Replacements in a nanobody designed against a PH domain-containing protein

The target was a PH domain-containing protein from Paenibacillaceae.

Target sequence: MALFASGENREKHIQQLQEFLFEGEQIERTYGLSSNFVALTNKRLIYVGKIPLSKQTQVTTIPYSKIEEIGFEITGNFSLTNKINVTTRAGKHELEFDKAANIKEFYINLSRHIC

Starting nanobody, numbered sequentially along the chain: QVKLEESGGGSVQTGGSLRLTCAASGRTSILALMGWFRQAPGKEREFVSGINWSDGSTGYADSVKGRFTISRDNAKNTVDLQMNSLKPEDTAIYYCAAGVVRIDYTSEKLYVYWGQGTQVTVSS

In silico complex, binder last:
């Protein structure tokens, strides 16, 4: 594995997430977001973030089968942003990745799970 | 929720062999990695050997390659480390560790469950 600045699999995110795994579930990858993180497991997408104006952390499950679209945002000069939208019947979930995160890898890996 | 217990440590002379065993109990179905780390007095804990549950691949630190062998017994929920041709510099506390991320058994940060450690002492 090449040595580089890590936006993936941060120890604190893995420590937080492991208690929410069910039988037979393993983490494939975590990705840092601007204020929290998102994880891909062999079963689901898990979004971990804080509720605004609250000390509480929300852990949200999005089953891969419930994801209808994944969208990359681009600028008018065709440069990629740090945002990916994940669309379900319940709505659009905007994921804002921190600068260290490999956004292209996330898009490809999530696409692999839903297609 | 996962408990790891090491056994098989002890004292041996240079050139000798020991076999360490790590027994996992509890929610073992979430485990994706198992490995061995060691910490010599006054030094940082270092990776020794690991095994990836998903593809069965194994890896070793350069300092033990060819002398140590890691193996898994799914029926017993154990991982063994066979240590041959032991040297005084192998003296350390050996820790069994397990992780829940499917990738990269060499990174200590991916291991979330740890045993209490077993002492291995190699005398001249």

All structures and binding changes described here were predicted by computation, and none was observed experimentally.

1. The first candidate carried I30R/L31I in CDR1 of the nanobody. I30 had lain loosely against target Q18, L21, F22, E25 and Q26, while L31 had only grazed Q26. The pair was predicted to be deleterious, and the starting design remained the incumbent, the best design so far. The candidate could not be placed reliably on the target. A long, charged arginine may have fitted poorly near the hydrophobic L21 and F22, although L31I could also have been responsible.

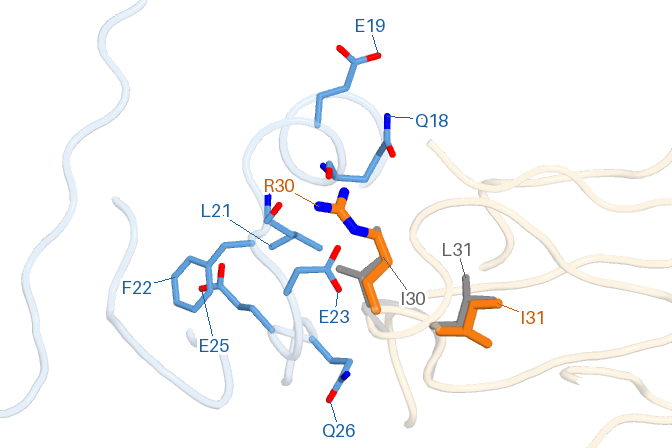
I30R/L31I superimposed on the earlier pose near target Q18, L21, F22 and Q26, with old side chains in gray, new ones in orange and target residues in blue. Dashes in these pictures mark polar contacts in a single prediction; the text goes by what most predictions agree on, which may be fewer bonds.

2. I30T/K109Y combined another replacement at the lightly engaged position 30 with one in CDR3, where K109 had hydrogen-bonded to the backbone of target E8 and N9 and packed against N9 and E11. The calculation disfavored this candidate, and its binding geometry was uncertain. Tyrosine lacks the flexible, positively charged side chain that plausibly suited this acidic patch, but its effect could not be separated from that of threonine.

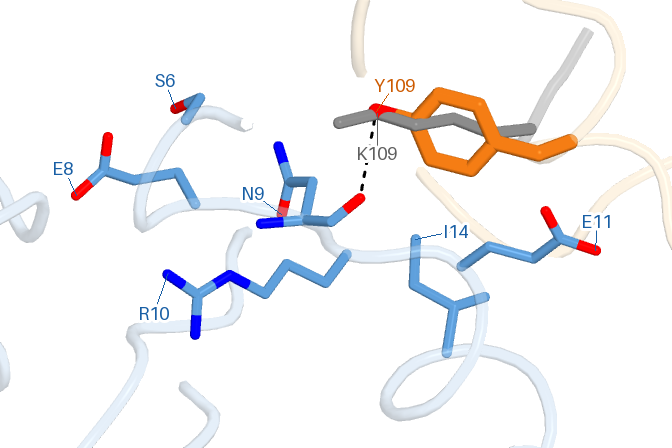
K109Y beside target E8, N9, E11 and I14.

3. I30L was tested alone, at the same loose contact with target Q18 and the neighboring loop. It was expected to hurt binding and was discarded. Again, no dependable arrangement of the complex emerged. Leucine matches isoleucine in size and hydrophobicity, so the particular shape of I30 probably mattered, either to the fit or to the conformation of CDR1.

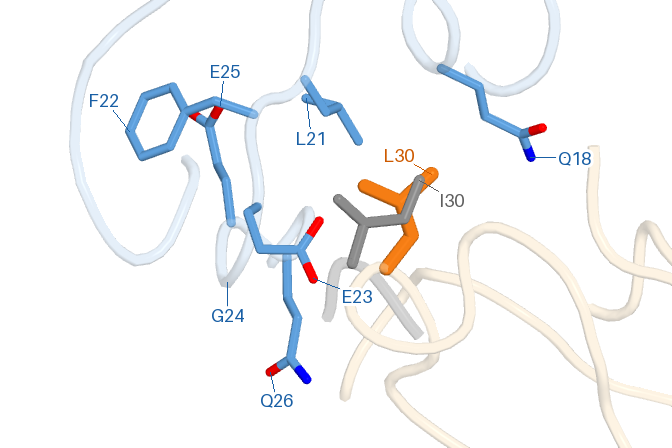
I30L beside target Q18, L21, F22 and Q26.

4. S107D placed a negative charge at a CDR3 position that had made no persistent contact with the target. It was predicted to be beneficial, and the candidate became the incumbent. D107 did not engage the target either, and nanobody S29 lost its hydrogen bond to target E23. The contacts did not explain the gain, which may have arisen within CDR3 itself.

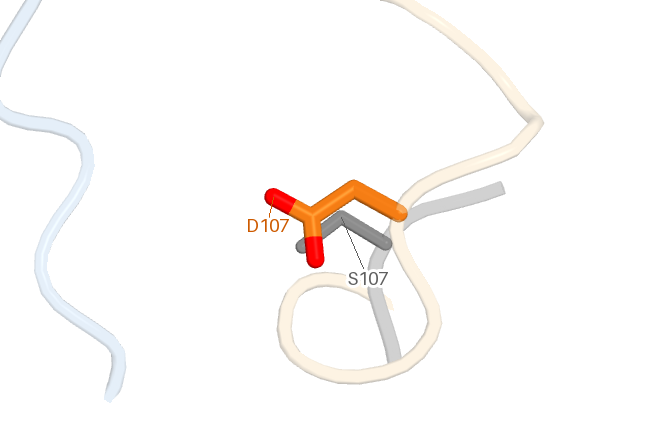
S107D, with no target residue close enough to be drawn.

5. R102L/L110D altered two CDR3 residues. R102 had formed a salt bridge with target E28, a hydrogen bond to Q26 and a backbone hydrogen bond with I27, and had packed against Q26 and N42. L110 had rested on target N9. The calculation strongly disfavored the pair, for which it found no reliable binding mode. Leucine could not supply the salt bridge, and aspartate would have added negative charge to a region near acidic target residues. Either might have accounted for the loss.

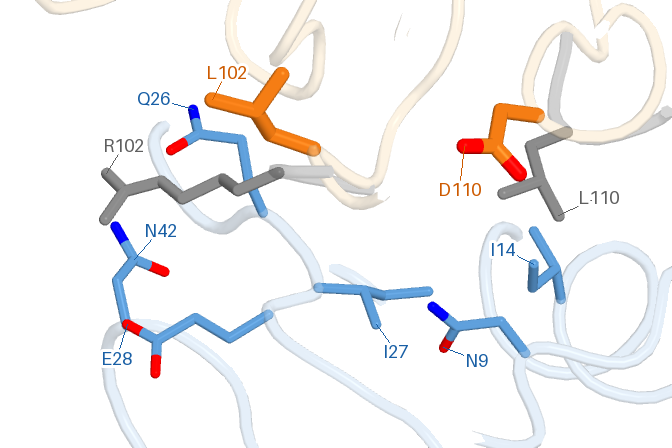
R102L/L110D superimposed on the earlier pose near target N9, Q26, I27, E28 and N42.

6. V101F enlarged a CDR3 side chain that had packed between I14, on a target helix, and I27, in a target loop. This replacement was predicted to be severely deleterious and was rejected. The position of the nanobody became uncertain. Since both residues are hydrophobic, size was the likely cause: a space that accommodated valine may have been too shallow for an aromatic ring.

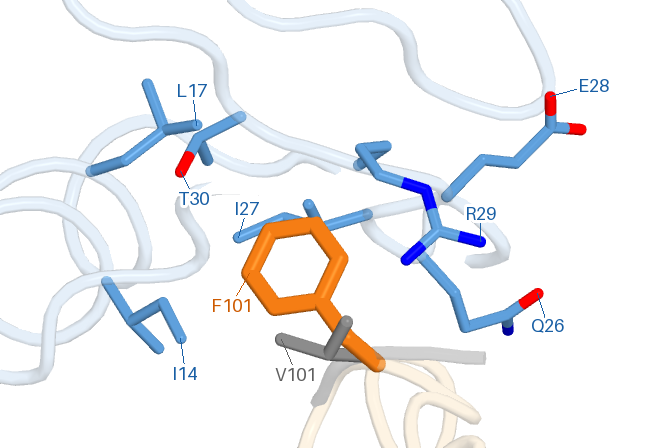
V101F superimposed on the earlier pose near target I14, L17 and I27.

7. R27K/S54N changed CDR1 and CDR2 together. Nanobody R27 had hydrogen-bonded to the backbone of target L21, whereas S54 had made no lasting contact. The candidate was favored by the calculation and replaced the incumbent. K27 kept the bond to L21 and also packed against target E23, while N54 formed a hydrogen bond to target Q26. Nanobody S29 regained its bond to E23, and the backbone of L31 bonded to Q26. A fuller polar network around this target loop probably explained the gain, though neither replacement was tested alone.

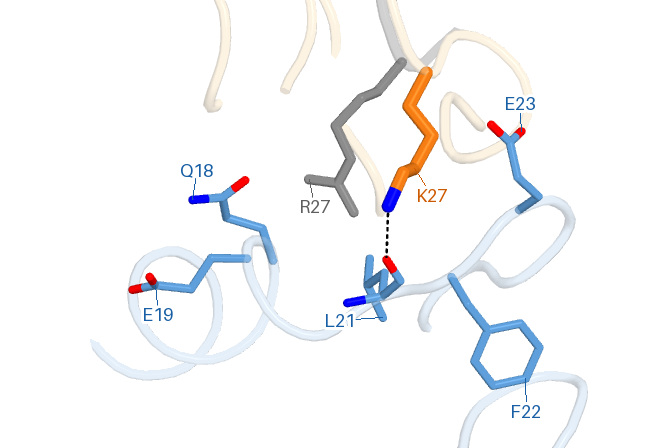
R27K beside target L21, F22 and E23.

8. V100P introduced proline into CDR3, where valine had packed against target L21 and I27 and shared a backbone hydrogen bond with I27. It was expected to hurt binding and was not retained. P100 nevertheless preserved all these contacts, presumably bonding through its carbonyl, since proline has no amide hydrogen. The contacts therefore gave no explanation, although the ring might have strained the loop in this sequence context.

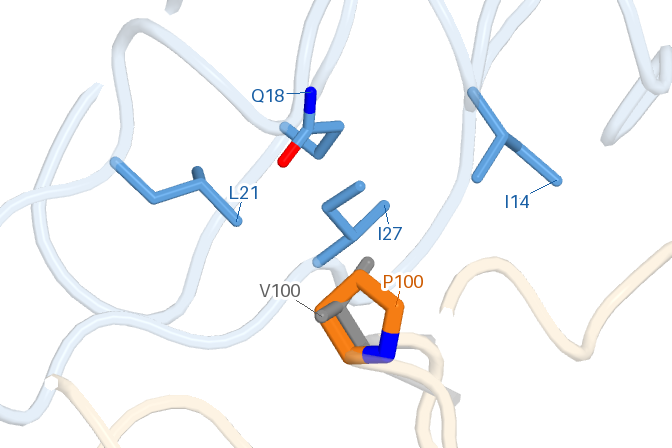
V100P beside target I14, Q18, L21 and I27.

9. V100P/I103G paired the same proline with removal of a nearby CDR3 side chain, I103, which had only brushed target N9, E28 and R29. The combination was predicted to be strongly beneficial and became the incumbent. P100 kept its packing on target L21 and its backbone bond with I27 but no longer packed against I27, and G103 made no steady contact. Nanobody V112 shifted from target Q15 to Q18, Y113 gained packing on Q18 and K109 on N9, and R102 ceased to pack against Q26 and N42. Because proline alone had been disfavored, I103G made the difference, either independently or by giving the loop the flexibility to accommodate proline.

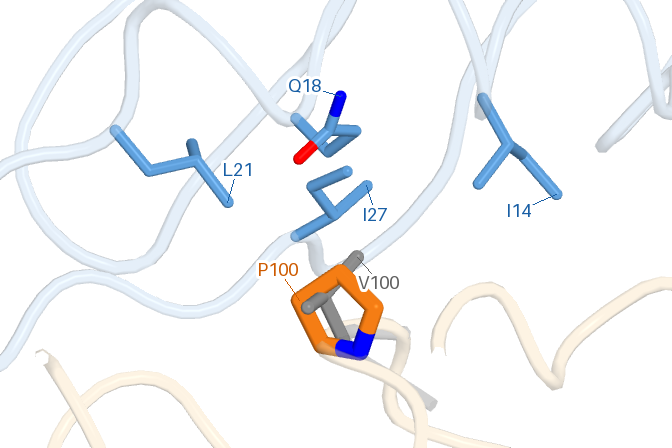
V100P beside target I14, Q18, L21 and I27.

10. K27G/R102G removed two basic side chains. K27 had engaged the backbone of target L21 and packed against E23, while R102 had bonded to target Q26 and I27 and formed the salt bridge with E28. The pair was expected to hurt binding greatly, and no well-defined complex was obtained. Losing positive charge against an acidic surface was a plausible cause, as was added loop flexibility. Both candidates lacking R102 fared very poorly in the calculation, but each carried a second replacement.

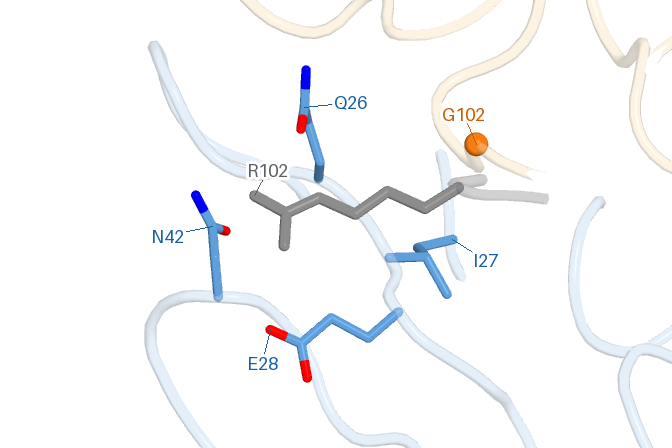
R102G superimposed on the earlier pose near target Q26, I27, E28 and N42.

11. K109S shortened a CDR3 residue that, in the incumbent, packed against target N9. The calculation disfavored it, so lysine was kept. S109 made only glancing contact with target N9, E11 and I14, and nanobody V112 moved from Q18 back to Q15. Serine probably lacked both the reach to cover N9 and the charge to complement the surrounding glutamates.

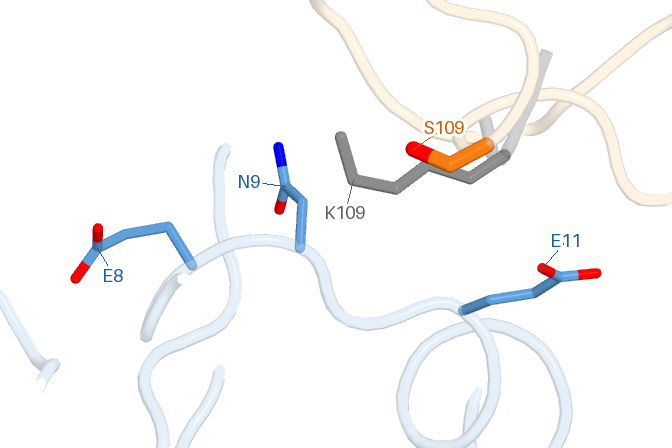
K109S beside target E8, N9 and E11.

12. S29P/P100D affected CDR1 and CDR3. S29 had hydrogen-bonded to target E23 and the backbone of G24, and P100 had packed on target L21 while bonding to the backbone of I27. A large deleterious effect was predicted, with no trustworthy placement of the nanobody. Proline lacked the hydroxyl that serine offered to the target loop, and aspartate would have pressed a charge against hydrophobic L21. Their separate contributions remained unknown.

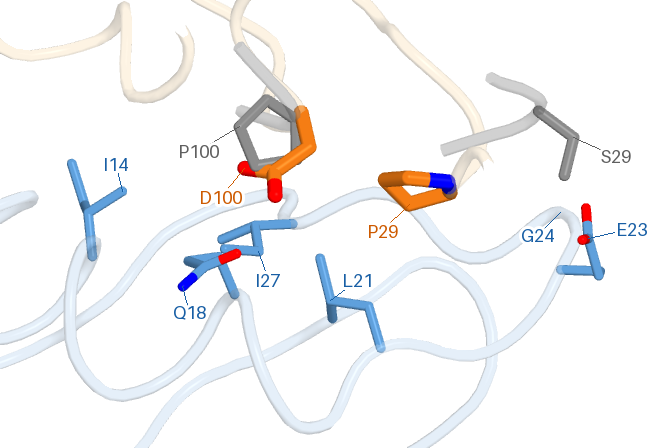
S29P/P100D superimposed on the earlier pose near target L21, E23, G24 and I27.

13. V112A/Y113D changed the end of CDR3, where both residues had packed against Q18 on the target helix and Y113 had also hydrogen-bonded to it. This candidate was strongly disfavored by the calculation, and its orientation on the target was unresolved. The two smaller side chains probably left Q18 poorly covered, and aspartate may also have been repelled by the acidic surface.

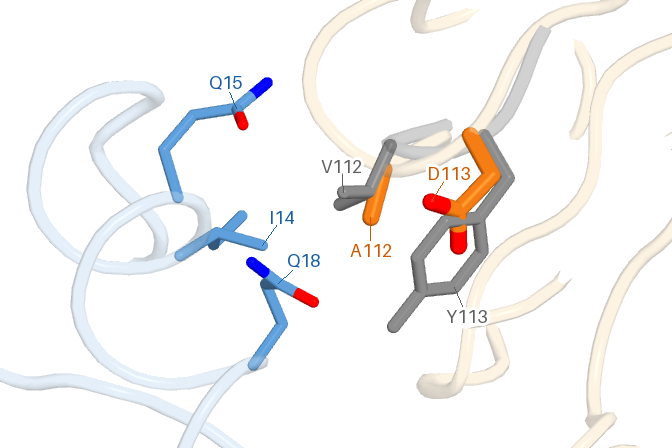
V112A/Y113D superimposed on the earlier pose near target I14, Q15 and Q18.

14. K27R/Y113I restored arginine where lysine had contacted target L21 and E23, and replaced the tyrosine that engaged target Q18. The pair was expected to hurt binding and was set aside. R27 kept the bond to the L21 backbone but did not pack on E23, and I113 scarcely reached Q18. Nanobody S29 lost its bond to E23, and V112 exchanged Q18 for Q15. New packing of P100 on target I14 and R102 on N42 apparently did not offset the weaker contacts at E23 and Q18.

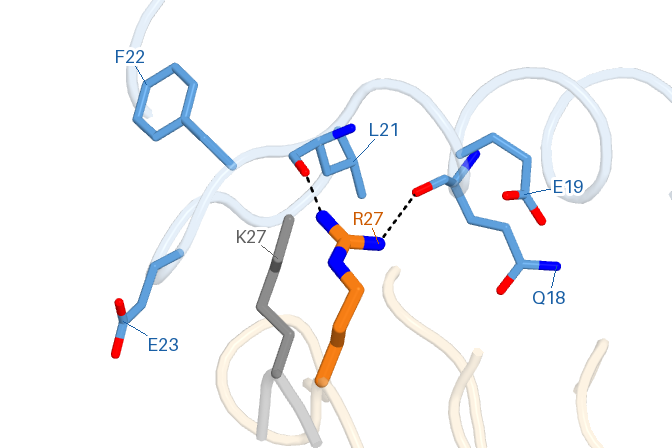
K27R beside target L21, F22 and E23.

15. P100F put an aromatic residue in place of the proline that lay against target L21 and bonded to the backbone of I27. It was predicted to be highly deleterious and yielded no credible binding arrangement. Both valine and proline had supported a defined complex, which suggested that this site, like position 101, had room only for a compact side chain.

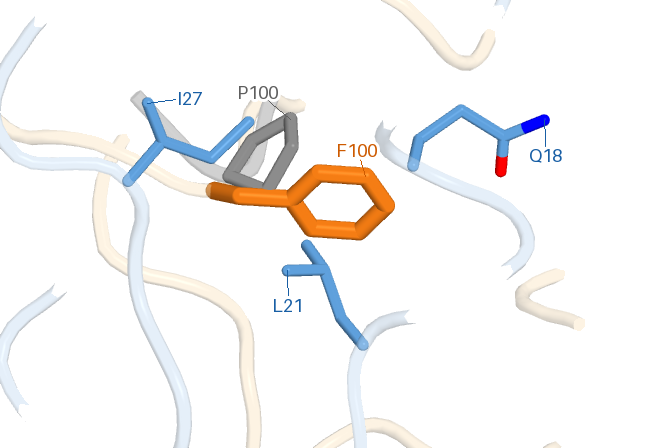
P100F superimposed on the earlier pose near target Q18, L21 and I27.

16. N54Q/Y113A lengthened the CDR2 residue that hydrogen-bonded to target Q26 and truncated the tyrosine on target Q18. The calculation disfavored the pair, leaving the incumbent unchanged. Neither new residue contacted the target consistently. Nanobody K27 lost its packing on E23 and L31 its backbone bond to Q26, although S29 picked up both contacts and P100 packed on I14. Glutamine may have been too long to reproduce the asparagine bond, and alanine was probably too short to reach Q18.

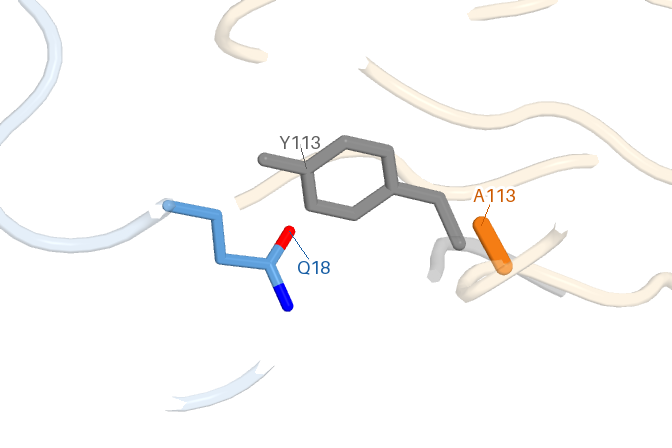
Y113A beside target Q18.

The best design overall was candidate 9, which carried R27K/S54N/V100P/I103G/S107D and was strongly favored by the calculation over the starting nanobody.

Final sequence: QVKLEESGGGSVQTGGSLRLTCAASGKTSILALMGWFRQAPGKEREFVSGINWNDGSTGYADSVKGRFTISRDNAKNTVDLQMNSLKPEDTAIYYCAAGPVRGDYTDEKLYVYWGQGTQVTVSS

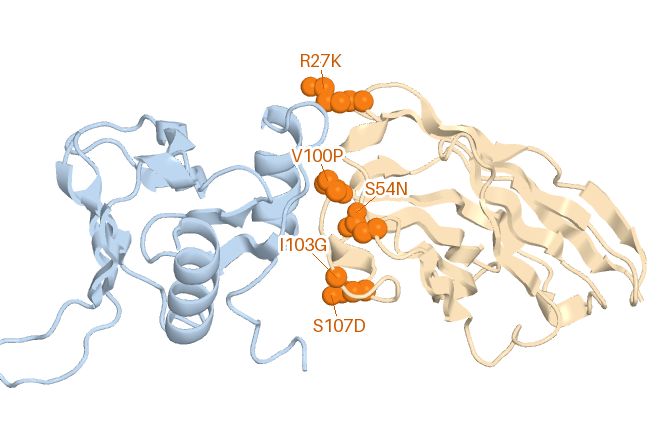
The final complex, with the target in pale blue, the nanobody in pale orange and side chains that differ from the start as orange spheres.

Taken together, the predictions favored a binder with a compact hydrophobic center and polar surroundings. At the center, nanobody P100 and V101 covered target L21, I14 and I27, I30 also packed on L21, and the backbone at positions 100 and 102 bonded to I27. Around it, the preferred design placed basic residues against the acidic surface: R102 at target E28, K27 at E23 and K109, alongside L110, at N9. Short polar side chains, S29 and N54, bonded to target E23, G24 and Q26, while V112 and the aromatic Y113 covered Q18. Framework Q1 also bonded to the backbone of target Q18 and L21, but was never varied.

The predictions further favored aspartate at position 107 and, with proline at 100, glycine at 103, although neither held a steady contact with the target. They argued against aromatic bulk at positions 100 and 101, even a conservative replacement of I30, and shortening K109 to serine. On the less direct evidence of paired replacements, they also discouraged removing R102 or Y113 and introducing aspartate at positions 100, 110 or 113.